Side-chain edits at the interface of a nanobody with a fungal DRBM domain

The site on this target, a DRBM domain-containing protein from leotiomyceta, posed a problem of mixed chemistry. Aromatic rings lay among acidic, basic and amide side chains, spread over helices, strands and loops. A binder had to cover the rings while leaving the polar groups with partners or access to water. All structures and effects on binding reported here came from structure prediction, and none was measured in a laboratory.

Target sequence: MATKSHNTWQEELAAECRKLRIPTPAFNIVSDRRGGRTAWSATVTIQGQNLAARYWYDGQYLNNAKEDVAEVACTRLRSPSIASSRPQGAQGGNGGGWGR

Starting nanobody (VHH) sequence: QVQLVESGGGSVQPGESLRLSCQASGRLSIFKLVAWYRQAPGKQRELVARINSEGGSLYGDSAWGRFTISRDNTRNTVYLQMTSLNVEDTAVYYCNGSTGYTTRDTDAIDYWGRGTQVTVSS

A model of the two together, with the target as the first chain:
């Protein structure tokens, strides 16, 4: 099977989750109806944080909502403030990351 | 070489409607993505709506339900129908056309209009 020249954001998110040893999250599809029109978006929960896609999509392009929130999630996981944290509960005495 | 020219801006009262047009000087079909962005004074430019070459669309949260983006390739024009306008919609609205399918496409060429002012005041 030929591979793409770019991974999807969903593939990138799965890879980041494996690297960080956290479960690959499930996507939740949400809808909103205004003025007889329906649009779709998506959320994902990672490490207790619920992350939302940035935009509302035509229902025919539902996969794009998943791509949107996967990008948001990857960006969050790659952030220096999140990515630089020690693993929770793995090592370290109290007071190392706590004490305020 | 393609130019994008916005029109239809103006001053309106809250609750009123406006229709913006973005006309391409060449074939609109070279654009895989066409978007409306807006920028209010002192704020960052934000995406309002985007439409692809197949007619699929997306909207920012503040626009969803009030604004509709549409594309007419025979007139080489993309429209933004705005309803229920409020003062927070006051901004310069820019048309953007991209030859790429995604914002990650490094070979894509982006074209920008000069913008059209929308002012909503009571």
């Amino acid at each position: 099977m030929a591979t793409k020249s770019h991974n999807t954001w969903q593939e990138e998110l799965a890879a980041e989750c494996r690297k960080l040893r956290i479960p690959t999250p499930a996507f939740n599809i949400v809808s909103d109806r205004r003025g007889g029109r329906t649009a779709w978006s998506a959320t994902v929960t990672i490490q207790g944080q619920n992350l939302a896609a940035r935009y509302w999509y035509d229902g025919q392009y539902l996969n794009n909502a998943k791509e949107d929130v996967a990008e948001v999630a990857c960006t969050r996981l790659r952030s220096p403030s999140i990515a630089s944290s020690r693993p929770q509960g793995a090592q370290g005495g109290n007071g190392g990351g706590w004490g305020r | 070489q393609v130019q994008l020219v916005e029109s239809g801006g103006g001053s309106v009262q809250p609750g009123e409607s406006l229709r913006l047009s973005c006309q391409a000087s060449g074939r609109l079909s070279i654009f895989k993505l066409v978007a409306w962005y807006r920028q209010a004074p002192g704020k960052q430019r934000e995406l309002v709506a985007r439409i692809n070459s197949e007619g699929g669309s997306l909207y920012g949260d503040s626009a969803w339900g009030r604004f509709t983006i549409s594309r007419d390739n025979t007139r080489n024009t993309v429209y933004l129908q705005m309803t229920s306008l409020n003062v927070e919609d006051t901004a310069v609205y820019y048309c953007n056309g991209s030859t790429g399918y995604t914002t990650r496409d490094t070979d894509a060429i982006d074209y920008w209009g000069r913008g059209t002012q929308v002012t909503v005041s009571s």

Residues were numbered sequentially along each chain rather than by an antibody scheme. Edits were made only in the binder, and each variant was built from and compared with the template, the best design up to that point. At the start, binder framework residue W64 lay against target R34, R37, T38, A39 and W56 and hydrogen-bonded to D32. Binder CDR2 ran alongside target residues 55 to 58, and CDR3 reached target N7 and W9.

The first variant changed R to P at position 104 in CDR3, where arginine had rested on target W9 and hydrogen-bonded to the backbone of N7. With this edit, predicted binding got worse. The binder shifted, and proline lay against target W9 and E12. It could not donate the hydrogen bond, which may have accounted for the loss.

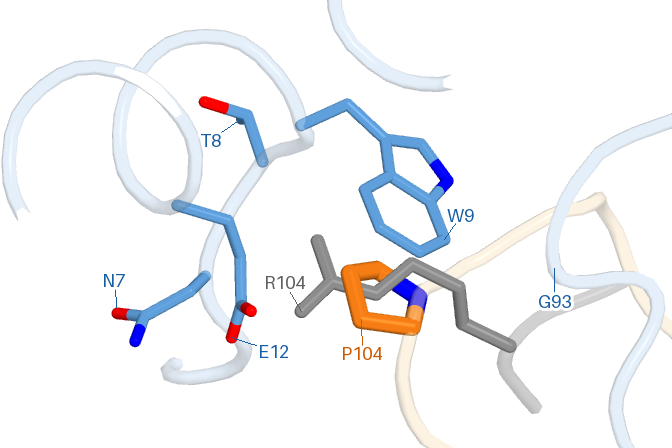
R to P at position 104 near target N7, T8, W9 and E12, with the old side chain in gray, the new one in orange and target residues in blue. In every panel, a dashed line is a polar contact in that particular model; the discussion ignores those that don't recur across predictions.

The next edit was L to F at position 58 in CDR2, where leucine had lain against target Y55 and Y57. The predicted affinity trailed that of the template by a wide margin. No reliable binding arrangement emerged. Aromatic rings often pair well, but phenylalanine may have been too large for this spot.

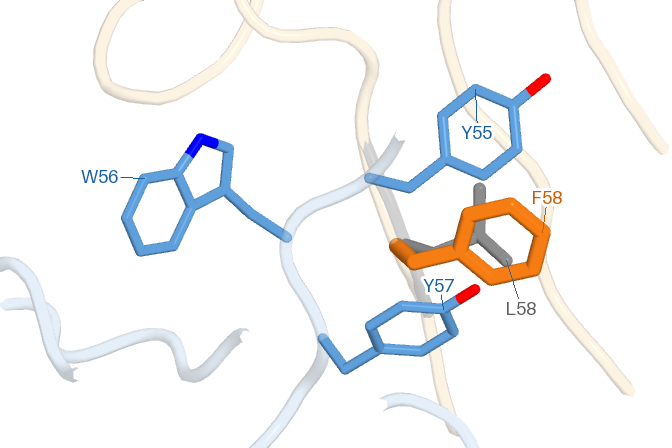
L to F at position 58, overlaid on the template's pose beside target Y55, W56 and Y57.

G to Y at position 55 was combined with G to F at position 56. Both CDR2 glycines had only grazed target Y61. The edits left the nanobody a much weaker binder in the prediction, with no dependable pose. Two large rings may have crowded the interface or distorted a turn that needed glycine's flexibility.

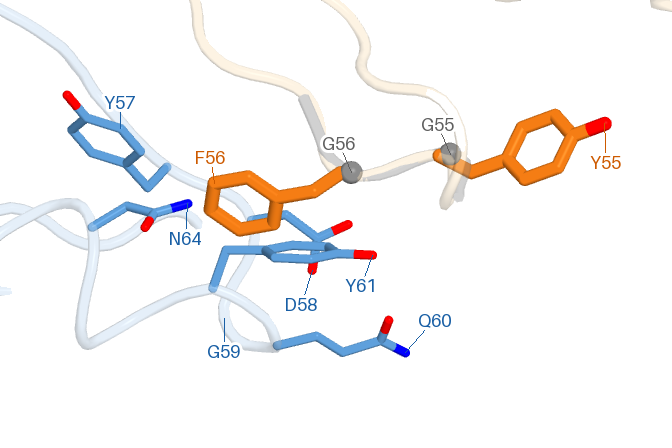
G to Y at position 55 and G to F at position 56, overlaid on the template's pose near target Y57, D58 and Y61.

Another variant paired N to G at position 52 with L to D at position 58. The CDR2 asparagine had brushed target Y61, and the leucine had covered target Y55 and Y57. These edits were predicted to make the nanobody bind far worse, and it could not be placed with confidence. A carboxylate against two rings would probably be costly to strip of water, although the glycine could also have contributed.

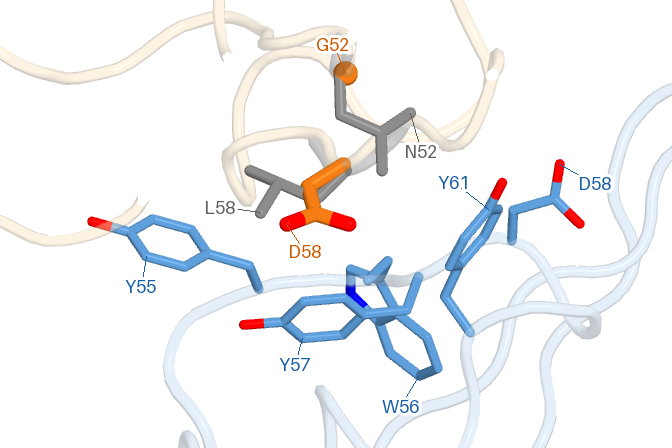
N to G at position 52 and L to D at position 58, overlaid on the template's pose near target Y55, Y57 and Y61.

G to Y at position 56 was then made with S to I at position 57. The glycine had lightly touched target Y61, and the serine had shared a main-chain hydrogen bond with target D58. For this pair, computed binding got much worse, and the pose was uncertain. Added bulk at either position may have kept the two backbones apart.

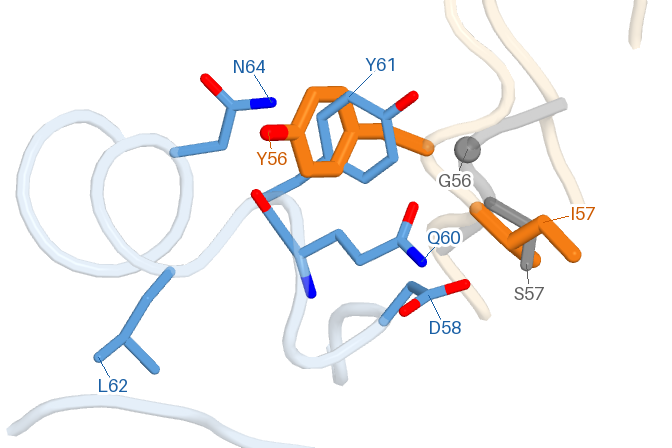
G to Y at position 56 and S to I at position 57, overlaid on the template's pose near target D58, Q60 and Y61.

L to Y at position 58 and R to F at position 104 replaced the residues that met target Y55 and Y57 in one patch and N7 and W9 in the other. The modelled affinity fell far below that of the template, and no trustworthy complex formed. This agreed with the result for phenylalanine at 58, but the effect at 104 could not be separated.

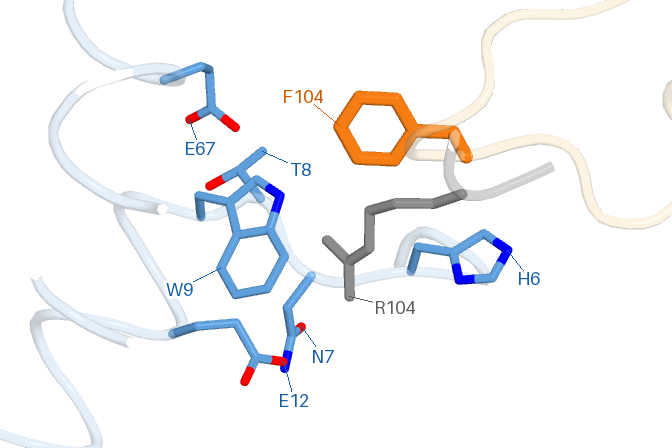
R to F at position 104, overlaid on the template's pose near target N7, W9 and E12.

The following variant carried G to K at position 56, which had skimmed target Y61, and L to R at position 58, which had contacted target Y55 and Y57. The pair left a weaker predicted binder. Lysine lay against Y61, while arginine touched both tyrosines and hydrogen-bonded to Y57. However, the pose moved, and although binder D61 came against target W56, hydrogen bonds from binder Y59 to target R37 and from binder W64 to target D32 were lost. The local gains apparently did not repay those losses.

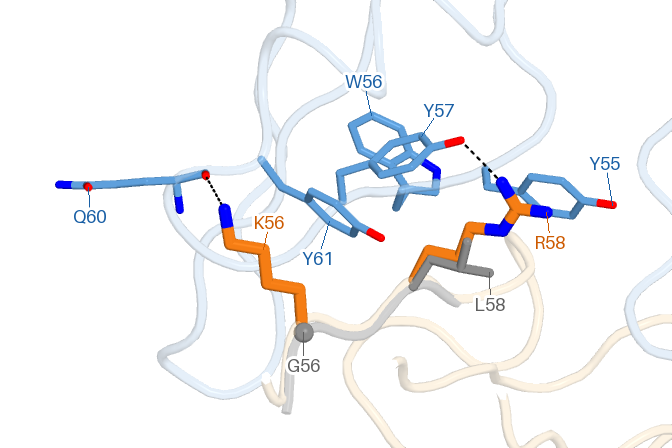
G to K at position 56 and L to R at position 58 beside target Y55, Y57 and Y61.

L to V at position 58 shortened the side chain facing target Y55 and Y57. The edit made the nanobody bind worse in the model. Valine still met both rings in a shifted pose, so the contacts offered no clear explanation.

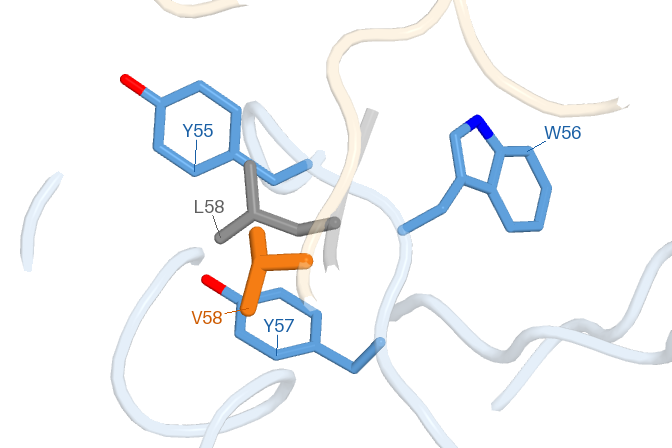
L to V at position 58 beside target Y55, W56 and Y57.

R to N at position 104 replaced the arginine that had reached target N7 and W9. In this case, predicted binding declined. The pose shifted and asparagine made no lasting contact, probably because a short polar side chain could neither cover the tryptophan nor reach the N7 backbone.

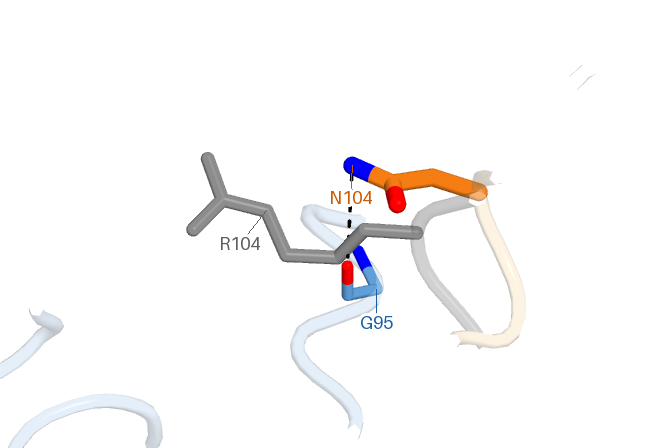
R to N at position 104, with target G95 drawn.

N to E at position 52 was paired with S to T at position 57. The asparagine had made only glancing contact with target Y61, and the serine had bonded backbone to backbone with target D58. The predicted affinity exceeded that of the template. Glutamate hydrogen-bonded to target N64, and threonine made hydrogen bonds to D58, one involving backbone. Longer reach at 52 and a retained hydroxyl at 57 plausibly suited this polar edge, though neither edit was tested alone. Both were carried into the new template.

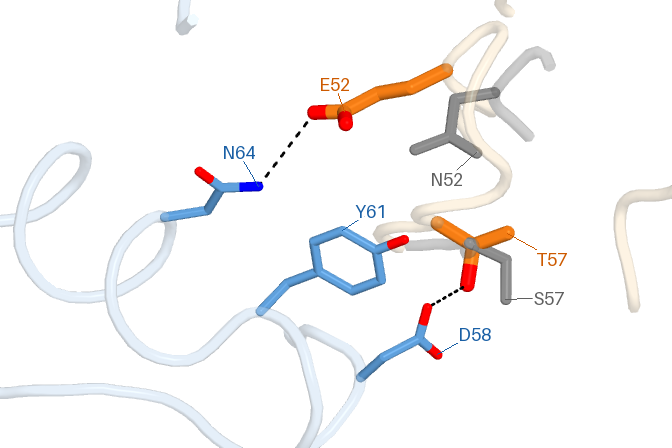
N to E at position 52 and S to T at position 57 near target D58, Y61 and N64.

L to P at position 58 and R to P at position 104 were then made together. In this template, leucine lay on target Y55 and Y57, while arginine touched target H6 and W9, bonded to the N7 backbone and formed a salt bridge with E12. The two prolines left a far weaker binder by prediction. P58 kept both tyrosines, P104 lay on W9 and E12, and binder T102 gained a backbone hydrogen bond to W9. The pose shifted, however, and the salt bridge disappeared along with hydrogen bonds from binder T57 to target D58 and from binder Y59 and F67 to target R37, which probably outweighed the gain.

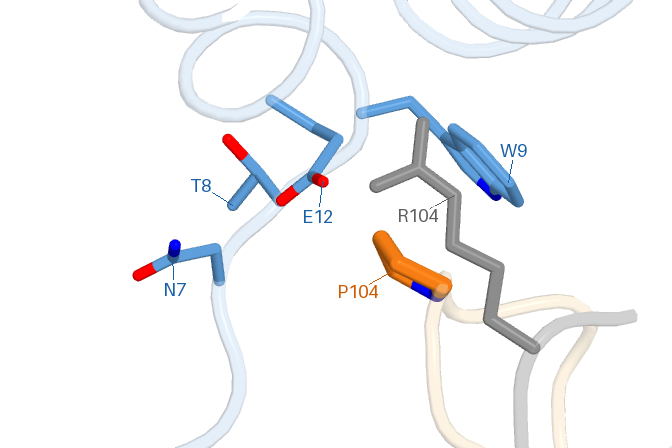
R to P at position 104 beside target N7, T8, W9 and E12.

G to E at position 56 was combined with G to K at position 100 in CDR3. The first glycine had grazed target D58 and Y61, and the second had no persistent partner. The edits were computed to make binding far worse, and no reliable pose was found. Repulsion between the glutamate and target D58 was one possible cause, and lost loop flexibility another.

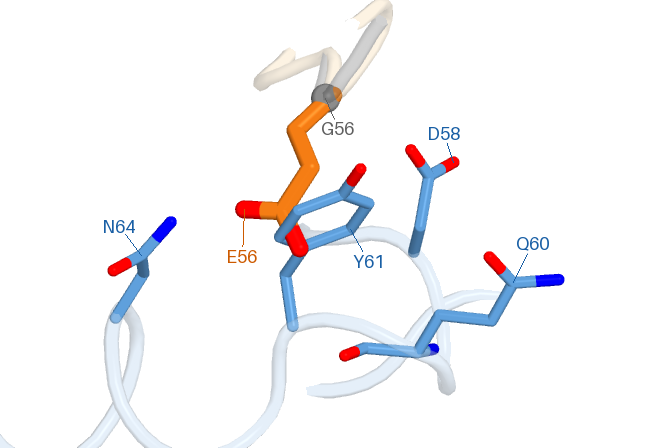
G to E at position 56, overlaid on the template's pose near target D58, Q60, Y61 and N64.

R to P at position 104 was next made alone in this template, removing the arginine that engaged target H6, N7, W9 and E12. Here, predicted binding got much worse. The binder moved, proline held no consistent contact, and binder T57 lost its backbone hydrogen bond to target D58. Nothing appeared to replace the arginine's interactions, so this edit could have explained much of the loss in the double-proline variant.

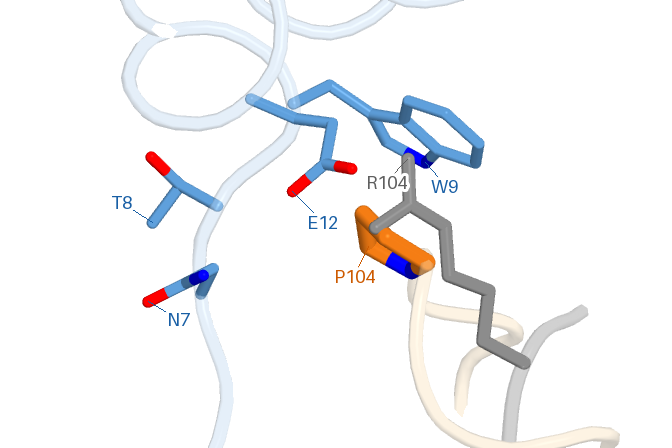
R to P at position 104 near target N7, T8, W9 and E12.

G to E at position 56, at the fringe of target D58 and Y61, was then paired with Y to L at position 59. That CDR2 tyrosine had hydrogen-bonded to target R37 and, backbone to backbone, to W56. The expected affinity trailed far behind that of the template, and the pose was unresolved. Leucine lacked a hydroxyl to offer R37, but the glutamate, shared with an earlier poor variant, may have been enough to cause the drop.

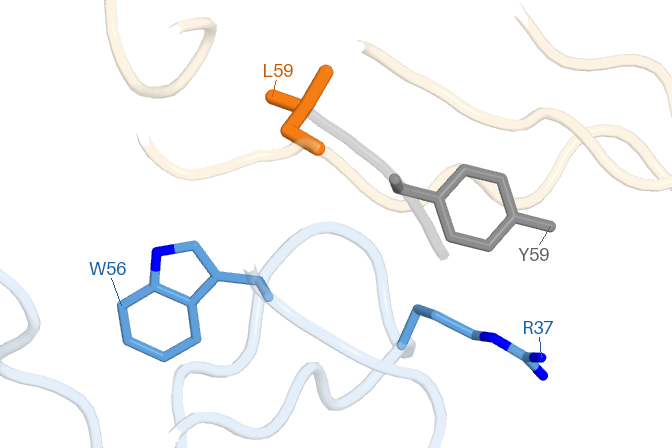
Y to L at position 59 beside target R37 and W56.

One variant combined E to D at position 54, Y to D at position 101 and R to P at position 104. The CDR2 glutamate had made a backbone hydrogen bond with target Y61, the CDR3 tyrosine had no stable contact, and the arginine had engaged target H6, N7, W9 and E12. Together the edits left a stronger predicted binder. D54 kept the bond and also lay against Y61, D101 just reached H6, and P104 settled on N7, T8 and W9. In the shifted pose, binder T102 gained a backbone hydrogen bond to W9, and binder T57 exchanged its earlier bonds to target D58 for one between the two main chains. Since proline alone had been harmful, one or both aspartates probably enabled an arrangement that suited it. All three edits entered the template.

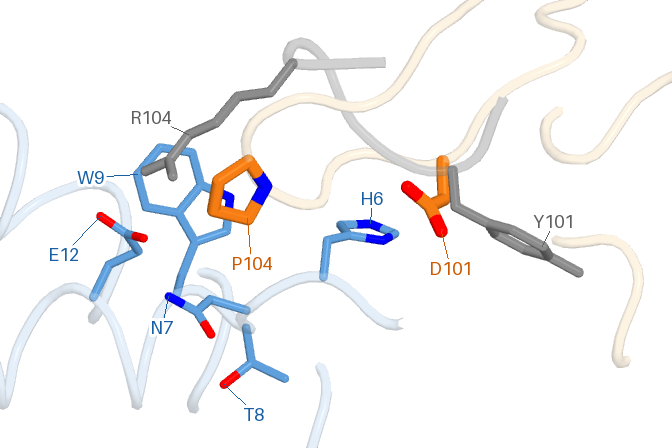
Y to D at position 101 and R to P at position 104 near target H6, N7, T8, W9 and E12.

P to E at position 104 replaced the ring now resting on target N7, T8 and W9. The edit made the nanobody bind far worse in the prediction. Glutamate found no steady partner, the pose moved, and backbone hydrogen bonds from binder D54 to target Y61 and from binder T102 to target W9 were lost. A flexible acid was probably a poor cover for the tryptophan and may have been repelled by target E12.

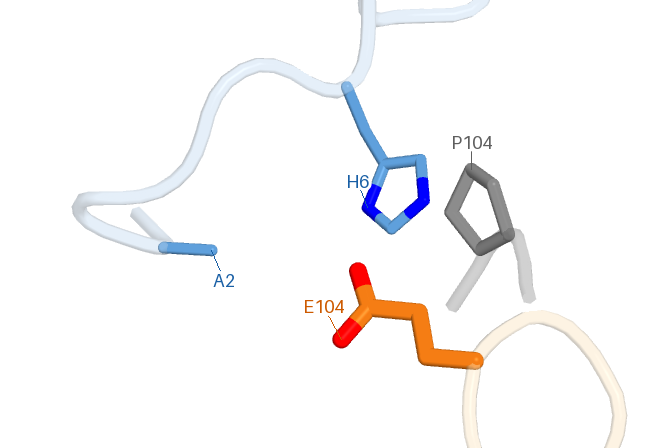
P to E at position 104, with target A2 and H6 drawn.

L to P at position 58 was then made alone, at the contact with target Y55 and Y57. With this edit, modelled binding got better. Proline kept both tyrosines, and the pose shifted so that binder D54 gained a hydrogen bond to target N64. Binder T57 lost its main-chain bond to target D58, and binder F67 and T68 lost their bonds to target R37, so the contacts alone did not explain the gain. Proline's compact ring packs well on aromatic faces and may also have stiffened CDR2 favorably. The edit was retained in the template.

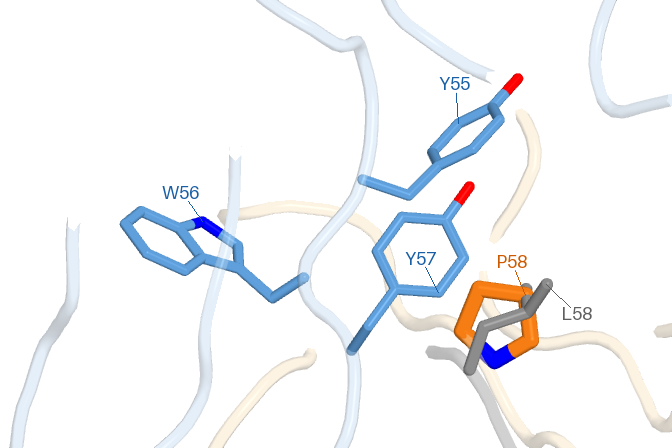
L to P at position 58 beside target Y55, W56 and Y57.

G to S at position 56 was made with S to I at position 98 and D to S at position 110. The glycine had brushed target Y61, while in CDR3 the serine had hydrogen-bonded to target R100 and the aspartate had formed a salt bridge with it. The predicted affinity fell well short of the template's, with no credible pose. Removing two partners of R100 was a plausible cause, though the lost glycine could not be excluded.

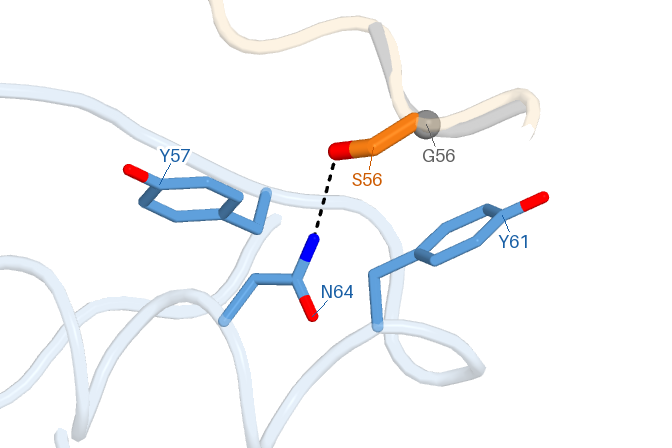
G to S at position 56 near target Y57, Y61 and N64.

P to S at position 58 and G to S at position 100 replaced a proline lying on target Y55 and Y57 and a glycine with a backbone hydrogen bond to target R100. The edits left a much weaker binder in the model. S58 touched only Y57, and binder S100 had no lasting contact. As the pose shifted, binder R50 met target Y55 and binder T57 regained its main-chain bond to target D58, but bonds from binder D54 to target N64 and from binder W64 to target D32 broke. Poorer cover of the tyrosines and the lost bond to R100 may both have mattered.

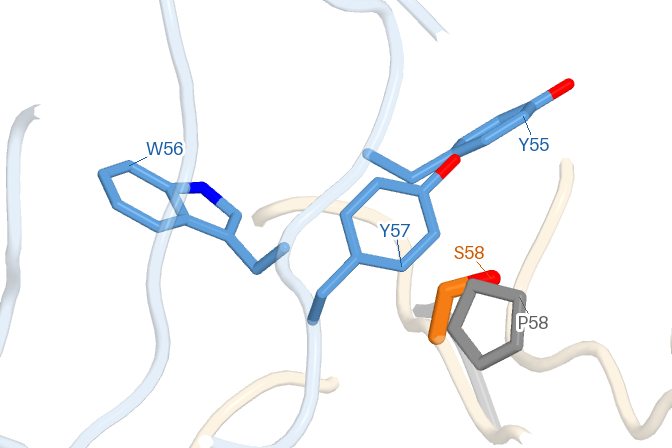
P to S at position 58 beside target Y55, W56 and Y57.

The best design overall carried six edits: N to E at position 52, E to D at 54, S to T at 57, L to P at 58, Y to D at 101 and R to P at 104. It was predicted to bind far better than the starting nanobody, and its interface was modelled with confidence.

Final sequence: QVQLVESGGGSVQPGESLRLSCQASGRLSIFKLVAWYRQAPGKQRELVARIESDGGTPYGDSAWGRFTISRDNTRNTVYLQMTSLNVEDTAVYYCNGSTGDTTPDTDAIDYWGRGTQVTVSS

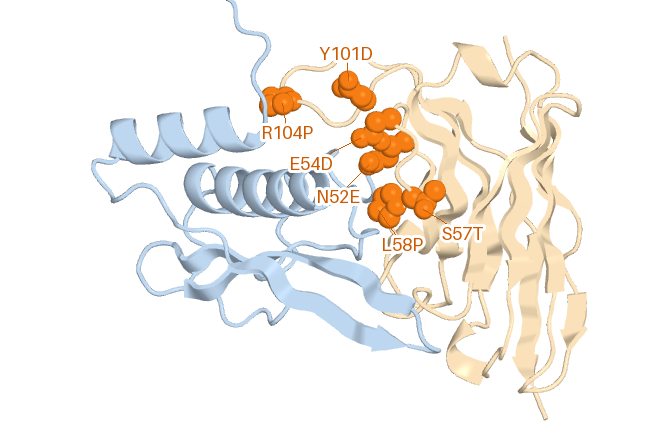
The whole final complex, with the target in pale blue, the binder in pale orange and side chains that differ from the start as orange spheres.

The predictions favored compact nonpolar side chains on the target's rings, surrounded by polar partners. Binder P58 covered target Y55 and Y57, assisted by L47 on Y55, and binder P104 covered target N7, T8, W9 and E12. Proline at 104 was favored only alongside the aspartates at 54 and 101, and arginine did better in their absence. Binder acids at 52 and 54 bonded to target N64, while binder S98, G100 and D110 held target R100. Binder Y59 and T102 supplied backbone bonds to target W56 and W9. The framework was never edited, but binder W64 remained against target residues 32 to 39 and W56, and binder D61 formed a salt bridge with target R34.

The predictions disfavored phenylalanine or valine at binder position 58, asparagine or glutamate at 104, and every variant with a polar or charged residue at 58. All variants that replaced binder G56 or G100 also fared worse, although neither glycine was changed alone. Above all, the predictions favored edits that suited the whole pose, since the same side chain could hurt in one setting and belong to an improvement in another.